Mutating a nanobody against an ABM domain-containing protein

The target is an ABM domain-containing protein from unclassified Acidobacteriota.

Target sequence: MFGRLVTIKLKVNSAGELARINQETIVPLLHEQKGFRDESLYIAPWGSEAIAKSSWDTKEDAEAYDRMCYPKILMALATVIDGKPIVETFEFVGSGFQEAIAKAA

Starting nanobody, numbered sequentially along its chain: QVQLQESGGGLVQAGGSLRLSCAASGNTFLVLIMGWYRQAPGKEREFVASILRGGSTNYADSVKGRFTISRDNAKNTVYLQMNSLKPEDTAVYYCAVIILDLSDFLTPYAYWGQGTQVTVSS

All structures and outcomes here are computed predictions, and no binding was measured.

1. True or false: relative to the starting design, S50Y+S56V is predicted to favor binding. Prediction: False; it would disfavor binding. In the binder's CDR2, Ser50 hydrogen-bonds to target Glu49, while Ser56 only grazes target Lys9. The candidate cannot be placed reliably on the target. Tyrosine may be too bulky for serine's place, though either mutation could be responsible. The starting design remains the incumbent.

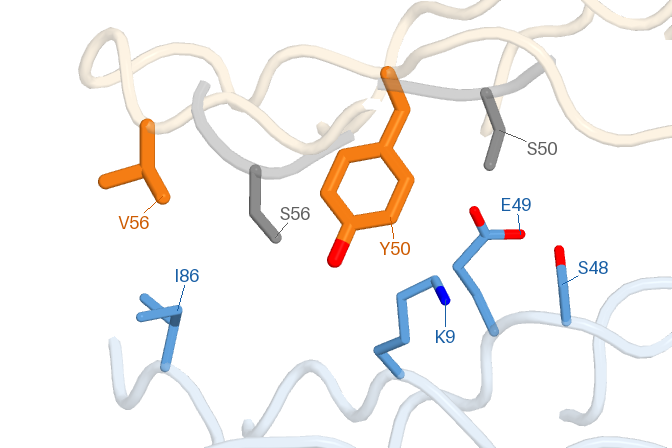
S50Y+S56V, with old side chains in gray, new ones in orange, and target Lys9, Ser48, Glu49 and Ile86 in blue. Throughout, dashed lines are the polar contacts of just the one model drawn; some don't hold up in repeat predictions, and the text doesn't count them.

2. Does L52M+Y109E make the modelled binder stick better? Prediction: Yes, it improves binding, and this candidate becomes the incumbent. In CDR2, Leu52 rests against target Thr7 and Ile86, whereas Met52 reaches Thr7, Ile8, Lys9 and Glu49. The longer, flexible side chain may follow this strand better. Binder position 109 stays marginal to target Tyr42, and binder Tyr37 loses its hydrogen bond to target Trp46.

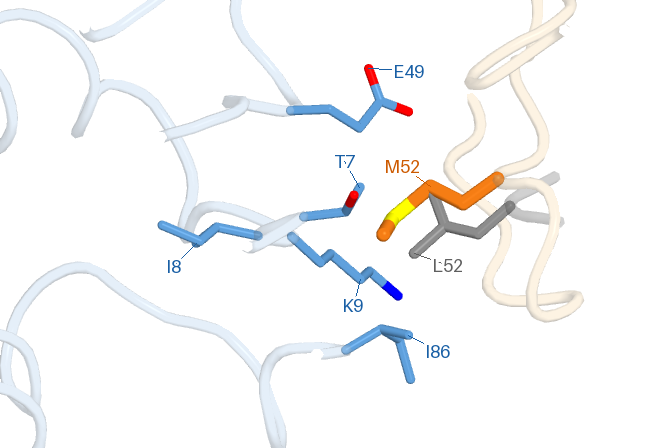
L52M beside target Thr7, Ile8, Lys9, Glu49 and Ile86.

3. Would you expect S50T+P108A to help the binder engage the target? Prediction: No, it should hinder engagement. Thr50 keeps serine's contacts with target Trp46 and Glu49. In CDR3, Pro108 lies against target Tyr42 and Ile51, but alanine reaches only Tyr42. Among other shifts, binder Thr57 loses its backbone hydrogen bond to target Lys9. A looser CDR3 or crowding by threonine's methyl group could explain the decline.

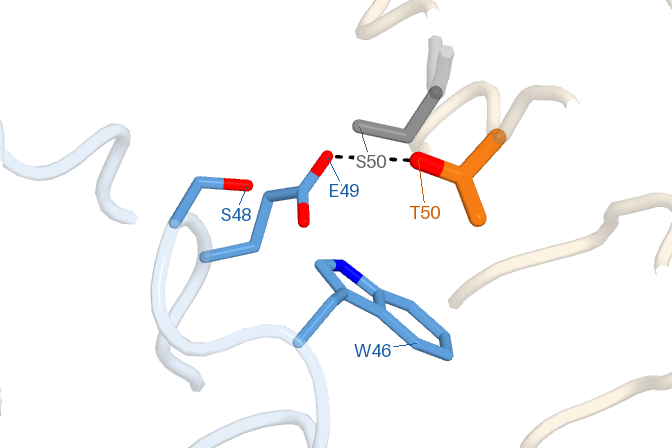
S50T beside target Trp46, Ser48 and Glu49.

4. Does I98L+T107S lose or gain predicted affinity relative to the incumbent? Prediction: It loses affinity. Binder Ile98 packs against target Tyr42 and Trp46; leucine keeps Tyr42 but trades Trp46 for Ile51. Binder position 107 only brushes target Lys53 either way. Isoleucine's branching may suit the tryptophan better, although the two mutations are not separated.

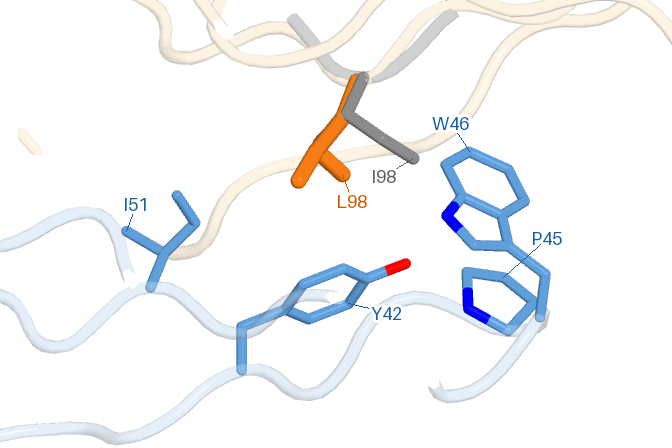
I98L among target Tyr42, Pro45, Trp46 and Ile51.

5. Say whether L102V+T107I hurts or helps computed binding. Prediction: It hurts. The incumbent's Leu102 leans on target Phe90 and shares a backbone-to-backbone hydrogen bond with target Phe97. Valine retains only a glancing touch of Phe97, and binder Ile107 has no stable partner where threonine skirted target Lys53. CDR3 appears to lose some of its hold on the aromatic patch.

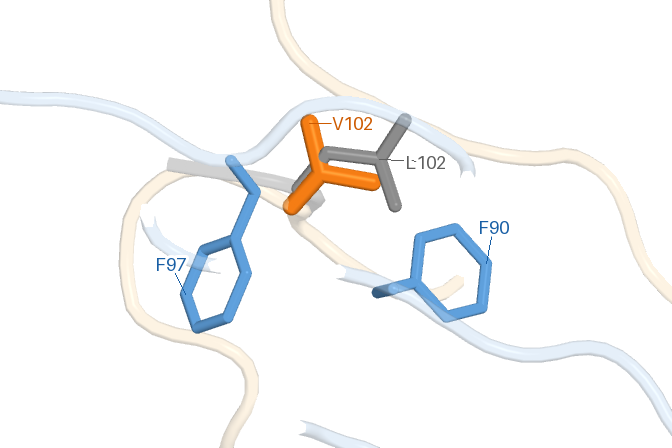
L102V beside target Phe90 and Phe97.

6. True or false: relative to the incumbent, S50N+L102Q is expected to favor binding. Prediction: False; it would disfavor binding. Binder Asn50 still hydrogen-bonds to target Glu49 but no longer packs against Trp46. Binder Gln102 loses leucine's contacts with target Phe90 and Phe97, plausibly because a polar amide suits those rings poorly. Binder Tyr37 and Ala110 gain contacts with target Trp46, while binder Thr57 loses its bond to target Lys9.

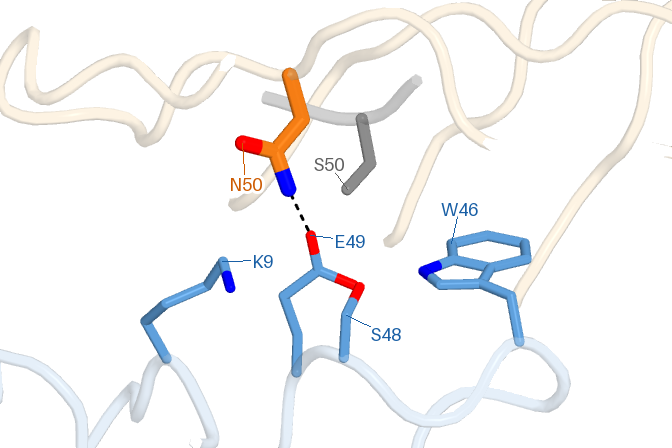
S50N with target Lys9, Trp46, Ser48 and Glu49.

7. In your view, does R53K+A96F make the modelled binder stick better? Prediction: No, binding stays roughly where it was, and the incumbent stands. Lysine at binder position 53 preserves arginine's salt bridge to target Glu88, and binder Phe96 meets target Trp46 as alanine did. Either positive side chain seems to serve, and the added ring brings no evident benefit.

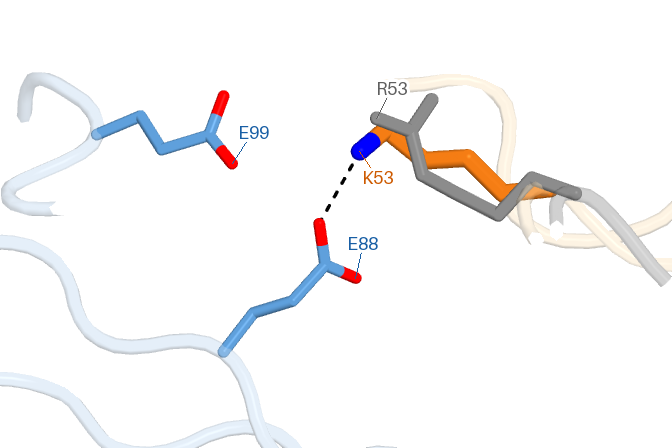
R53K with target Glu88 and Glu99.

8. Would you expect S50Y+A110V to help engagement? Prediction: No, it should hinder it severely. Binder Ser50 sits against target Trp46 while bonding to Glu49, and binder Ala110 only skims target Tyr42 and Pro45. No trustworthy arrangement emerges for the candidate. Since candidate 1 also carries Tyr50, crowding at that position is the likelier cause.

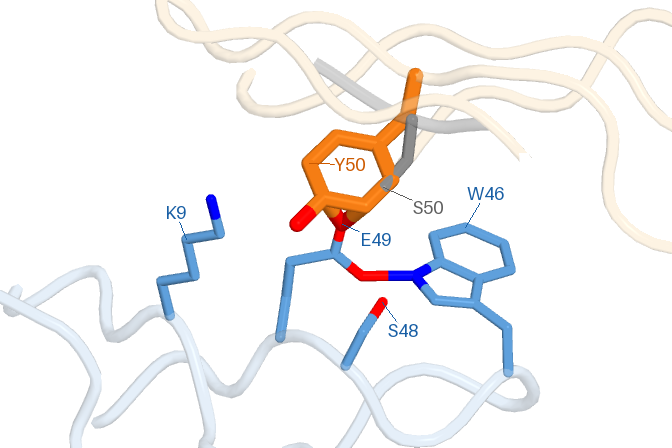
S50Y with target Lys9, Trp46, Ser48 and Glu49.

9. Can you tell whether L30I+L102F loses or gains predicted affinity? Prediction: It loses affinity. Both binder positions, 30 in CDR1 and 102 in CDR3, still contact target Phe90, but Phe102 lacks leucine's backbone hydrogen bond with target Phe97. Hydrophobicity alone may be insufficient here, with leucine's shape helping to position the main chain.

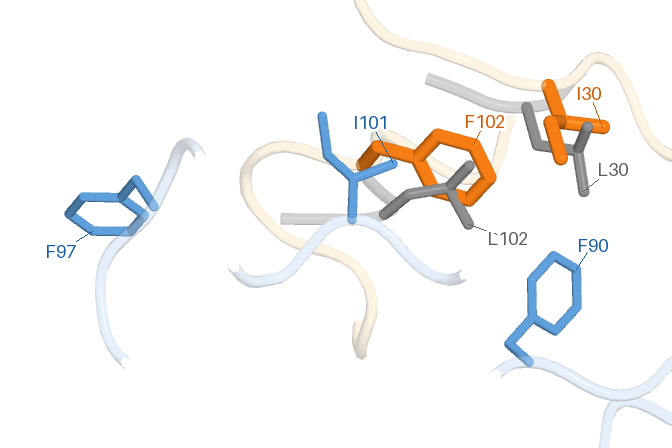
L30I+L102F with target Phe90, Phe97 and Ile101.

10. Say whether S103A+T107D hurts or helps modelled binding. Prediction: It helps, and both mutations are carried forward. Where binder Thr107 hardly reached target Lys53, Asp107 forms a salt bridge with it and a hydrogen bond to target Ser40. Binder position 103 remains at the fringe of target Ser95 and Gly96. The gain probably comes from matching a carboxylate to this polar, positive spot.

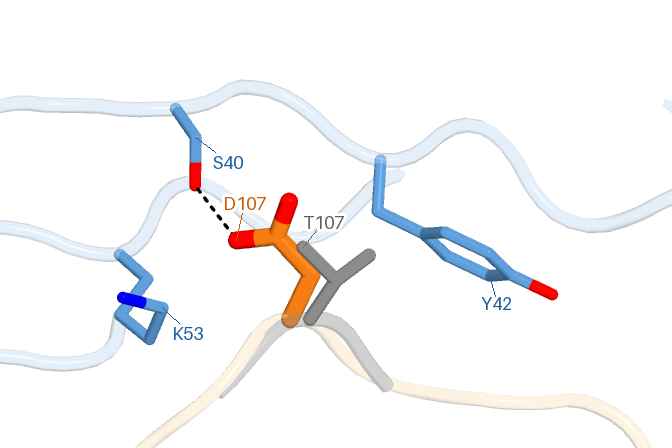
T107D beside target Ser40, Tyr42 and Lys53.

11. True or false: relative to the incumbent, S50Y+L102A is predicted to favor binding. Prediction: False; it would strongly disfavor binding. The pair replaces binder Ser50, partner of target Trp46 and Glu49, and truncates binder Leu102, partner of target Phe90 and Phe97. As with the other Tyr50 candidates, the binder's placement is uncertain, so alanine's own effect cannot be read.

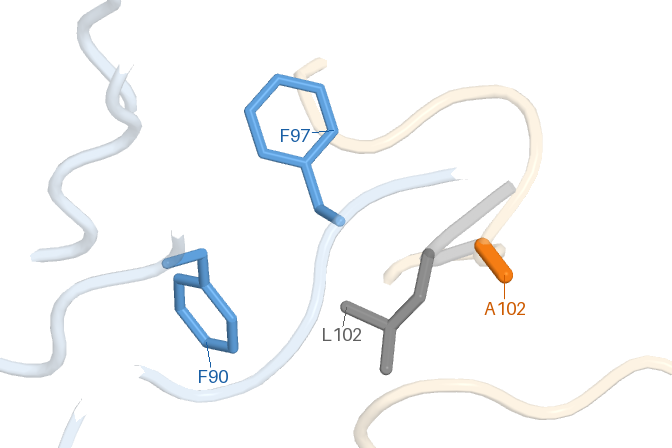
L102A laid onto the incumbent's pose, with target Phe90 and Phe97.

12. Does L32R+L106I make the modelled binder hold the target better? Prediction: No, it makes binding worse. In CDR1, Arg32 keeps leucine's packing against target Leu5 and Ile51 and adds a salt bridge to target Glu88. Binder position 106 still only grazes target Lys53. The contacts do not explain the loss, though placing a charge against a hydrophobic patch may cost more than the bridge returns.

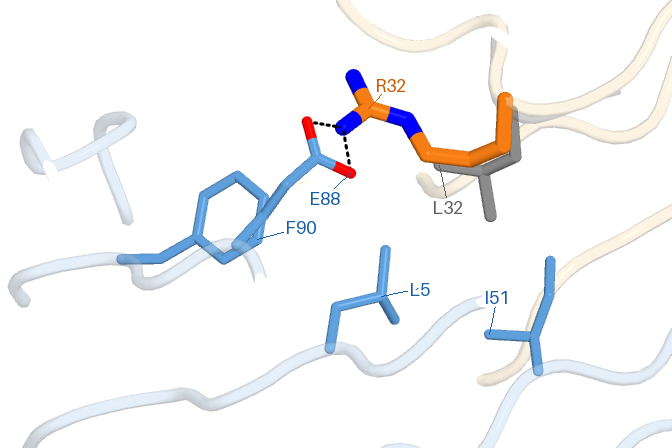
L32R among target Leu5, Ile51, Glu88 and Phe90.

13. Would you expect M52L+F105Y to help the binder engage? Prediction: No, it should hinder engagement. Binder Leu52 regains target Ile86 but gives up Ile8 and Lys9. Binder Tyr105 gains hydrogen bonds to the backbone of target Arg4 and Ser54, yet exchanges target Phe90 and Phe97 for Phe92. The new bonds apparently fail to offset the packing lost at one or both positions.

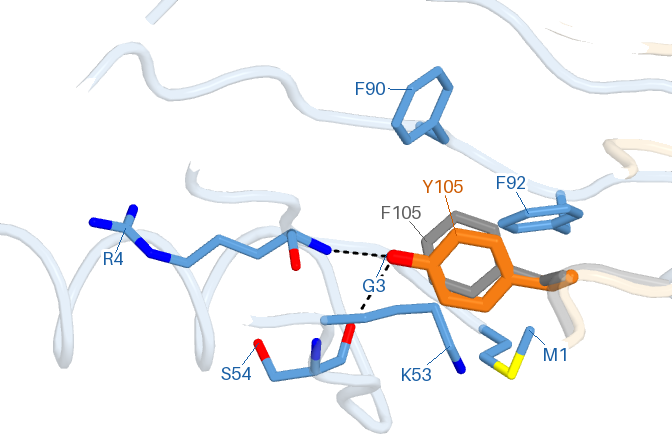
F105Y with target Gly3, Arg4, Lys53, Ser54, Phe90 and Phe92.

14. Does L30R+E109T lose or gain computed affinity? Prediction: Neither, so the incumbent is retained. Binder Arg30 swaps leucine's contact with target Phe90 for salt bridges to target Glu88 and Glu99, while binder position 109 stays peripheral to target Tyr42. Elsewhere, binder Arg53 loses a bridge to target Glu99, and binder Leu102 its backbone bond with target Phe97. Gains and losses seem to cancel.

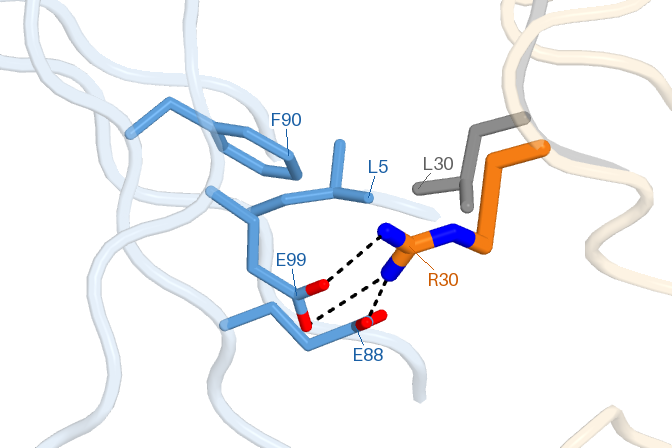
L30R with target Leu5, Glu88, Phe90 and Glu99.

15. Say whether L100I+A110L hurts or helps predicted binding. Prediction: It helps, making this candidate the incumbent. Binder Ile100 keeps leucine's contact with target Leu5 and adds target Lys53; binder Leu110, like alanine, lies against target Pro45. New packing also joins binder Asn58, Ile98 and Phe105 to target Ser48, Ala44 and Leu5, respectively. This suggests a snugger overall fit, for which neither mutation can be credited alone.

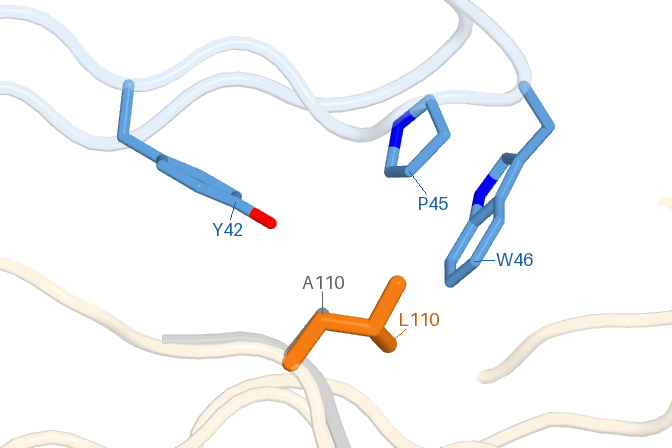
A110L beside target Tyr42, Pro45 and Trp46.

16. True or false: relative to the incumbent, T28W+S50L is expected to favor binding. Prediction: False; it would greatly disfavor binding. Binder Thr28 has no lasting target contact, whereas binder Ser50 now hydrogen-bonds to both target Trp46 and Glu49. The candidate finds no dependable binding position. Leucine is bulkier than serine and lacks its hydroxyl, which points to position 50, although tryptophan may contribute.

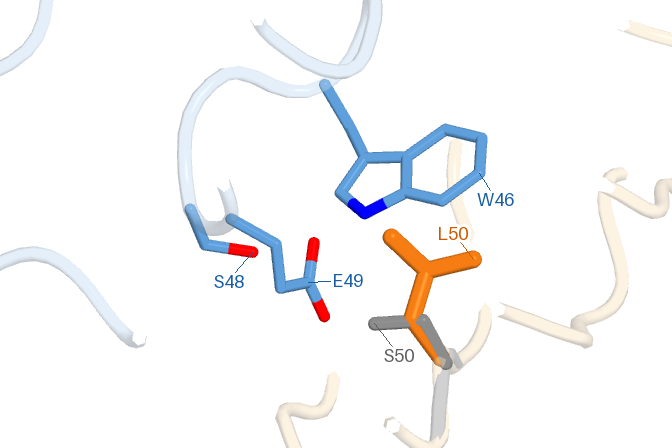
S50L laid onto the incumbent's pose, with target Trp46, Ser48 and Glu49.

17. Would you say M52F+D107S makes the modelled binder stick better? Prediction: No, it makes binding worse. Binder Phe52 touches the same target residues as methionine, though binder Asn58 stops packing against target Ser48. Binder Ser107 keeps the hydrogen bond to target Ser40 but loses the salt bridge with target Lys53. The missing charge is the most apparent explanation, in keeping with candidate 10.

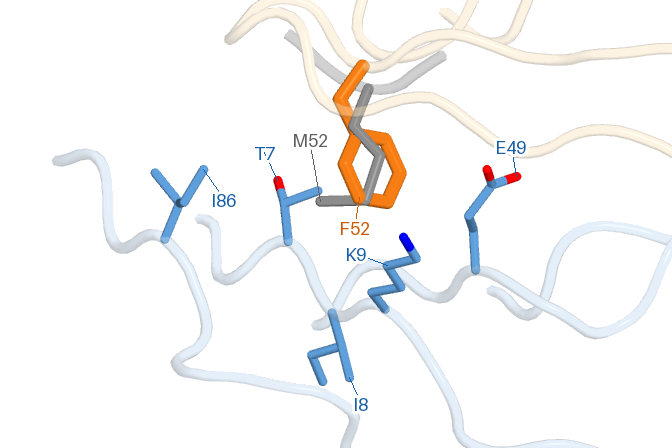
M52F beside target Thr7, Ile8, Lys9, Glu49 and Ile86.

18. Would you expect I99V+L106S to help the binder engage the target? Prediction: Yes, it should help, and both mutations are kept. Binder position 99 makes no steady contact before or after, and position 106 remains just within reach of target Lys53. Nearby, binder Leu102 gains packing against target Phe97, and binder Phe105 against target Arg4. The effect looks indirect: smaller side chains may let CDR3 settle more closely.

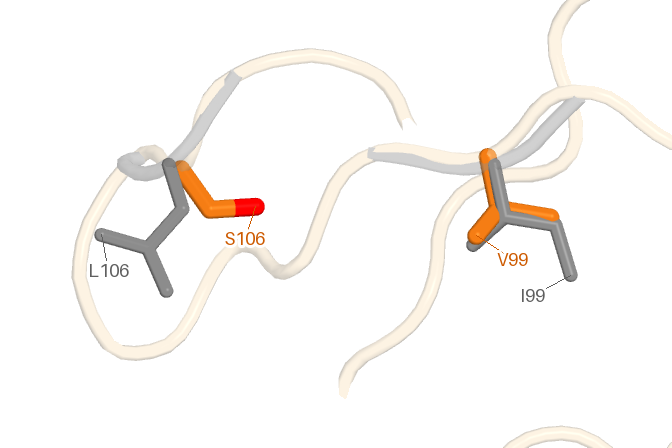
I99V+L106S, with no target residue near enough to be drawn.

The best design is candidate 18, which carries L52M+I99V+L100I+S103A+L106S+T107D+Y109E+A110L. It is predicted to bind far better than the starting design, and its interface is modelled with confidence.

Final sequence: QVQLQESGGGLVQAGGSLRLSCAASGNTFLVLIMGWYRQAPGKEREFVASIMRGGSTNYADSVKGRFTISRDNAKNTVYLQMNSLKPEDTAVYYCAVIVIDLADFSDPELYWGQGTQVTVSS

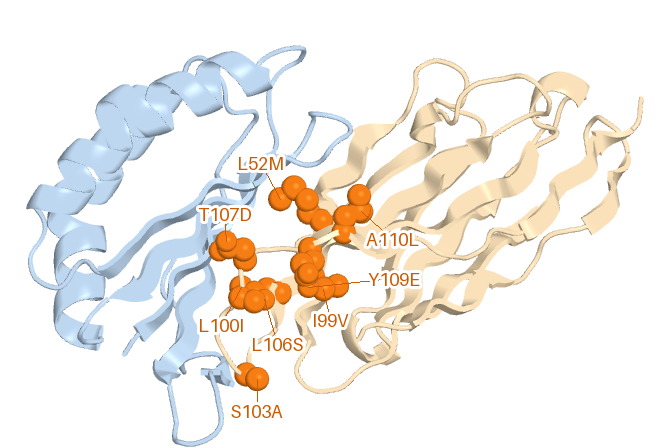
The whole final complex, with the target in pale blue, the binder in pale orange, and side chains that differ from the start as orange spheres.

The predictions favor a largely hydrophobic binding face with a few well-placed polar groups. Because the mutations come in pairs, preferences at single positions are inferences. In the binder's CDR2, they favor a small Ser50 beside target Trp46 and Glu49, a flexible Met52 along target Thr7 to Lys9, and a positive residue at 53 facing target Glu88. In CDR1, uncharged Leu32 suits target Leu5 and Ile51.

In CDR3, they favor Ile98 against target Tyr42 and Trp46, Leu102 and Phe105 against target Phe90 and Phe97, and a negative Asp107 facing target Ser40 and Lys53. Binder Ile100, Pro108 and Leu110 supply the surrounding nonpolar packing, while positions 99 and 106 accept smaller side chains.

Above all, the predictions argue against tyrosine or leucine at binder position 50, where even threonine and asparagine appear only in poorer candidates. They also discourage replacing Leu102, putting arginine at 32, removing the charge at 107, and trading established packing for extra polar bonds.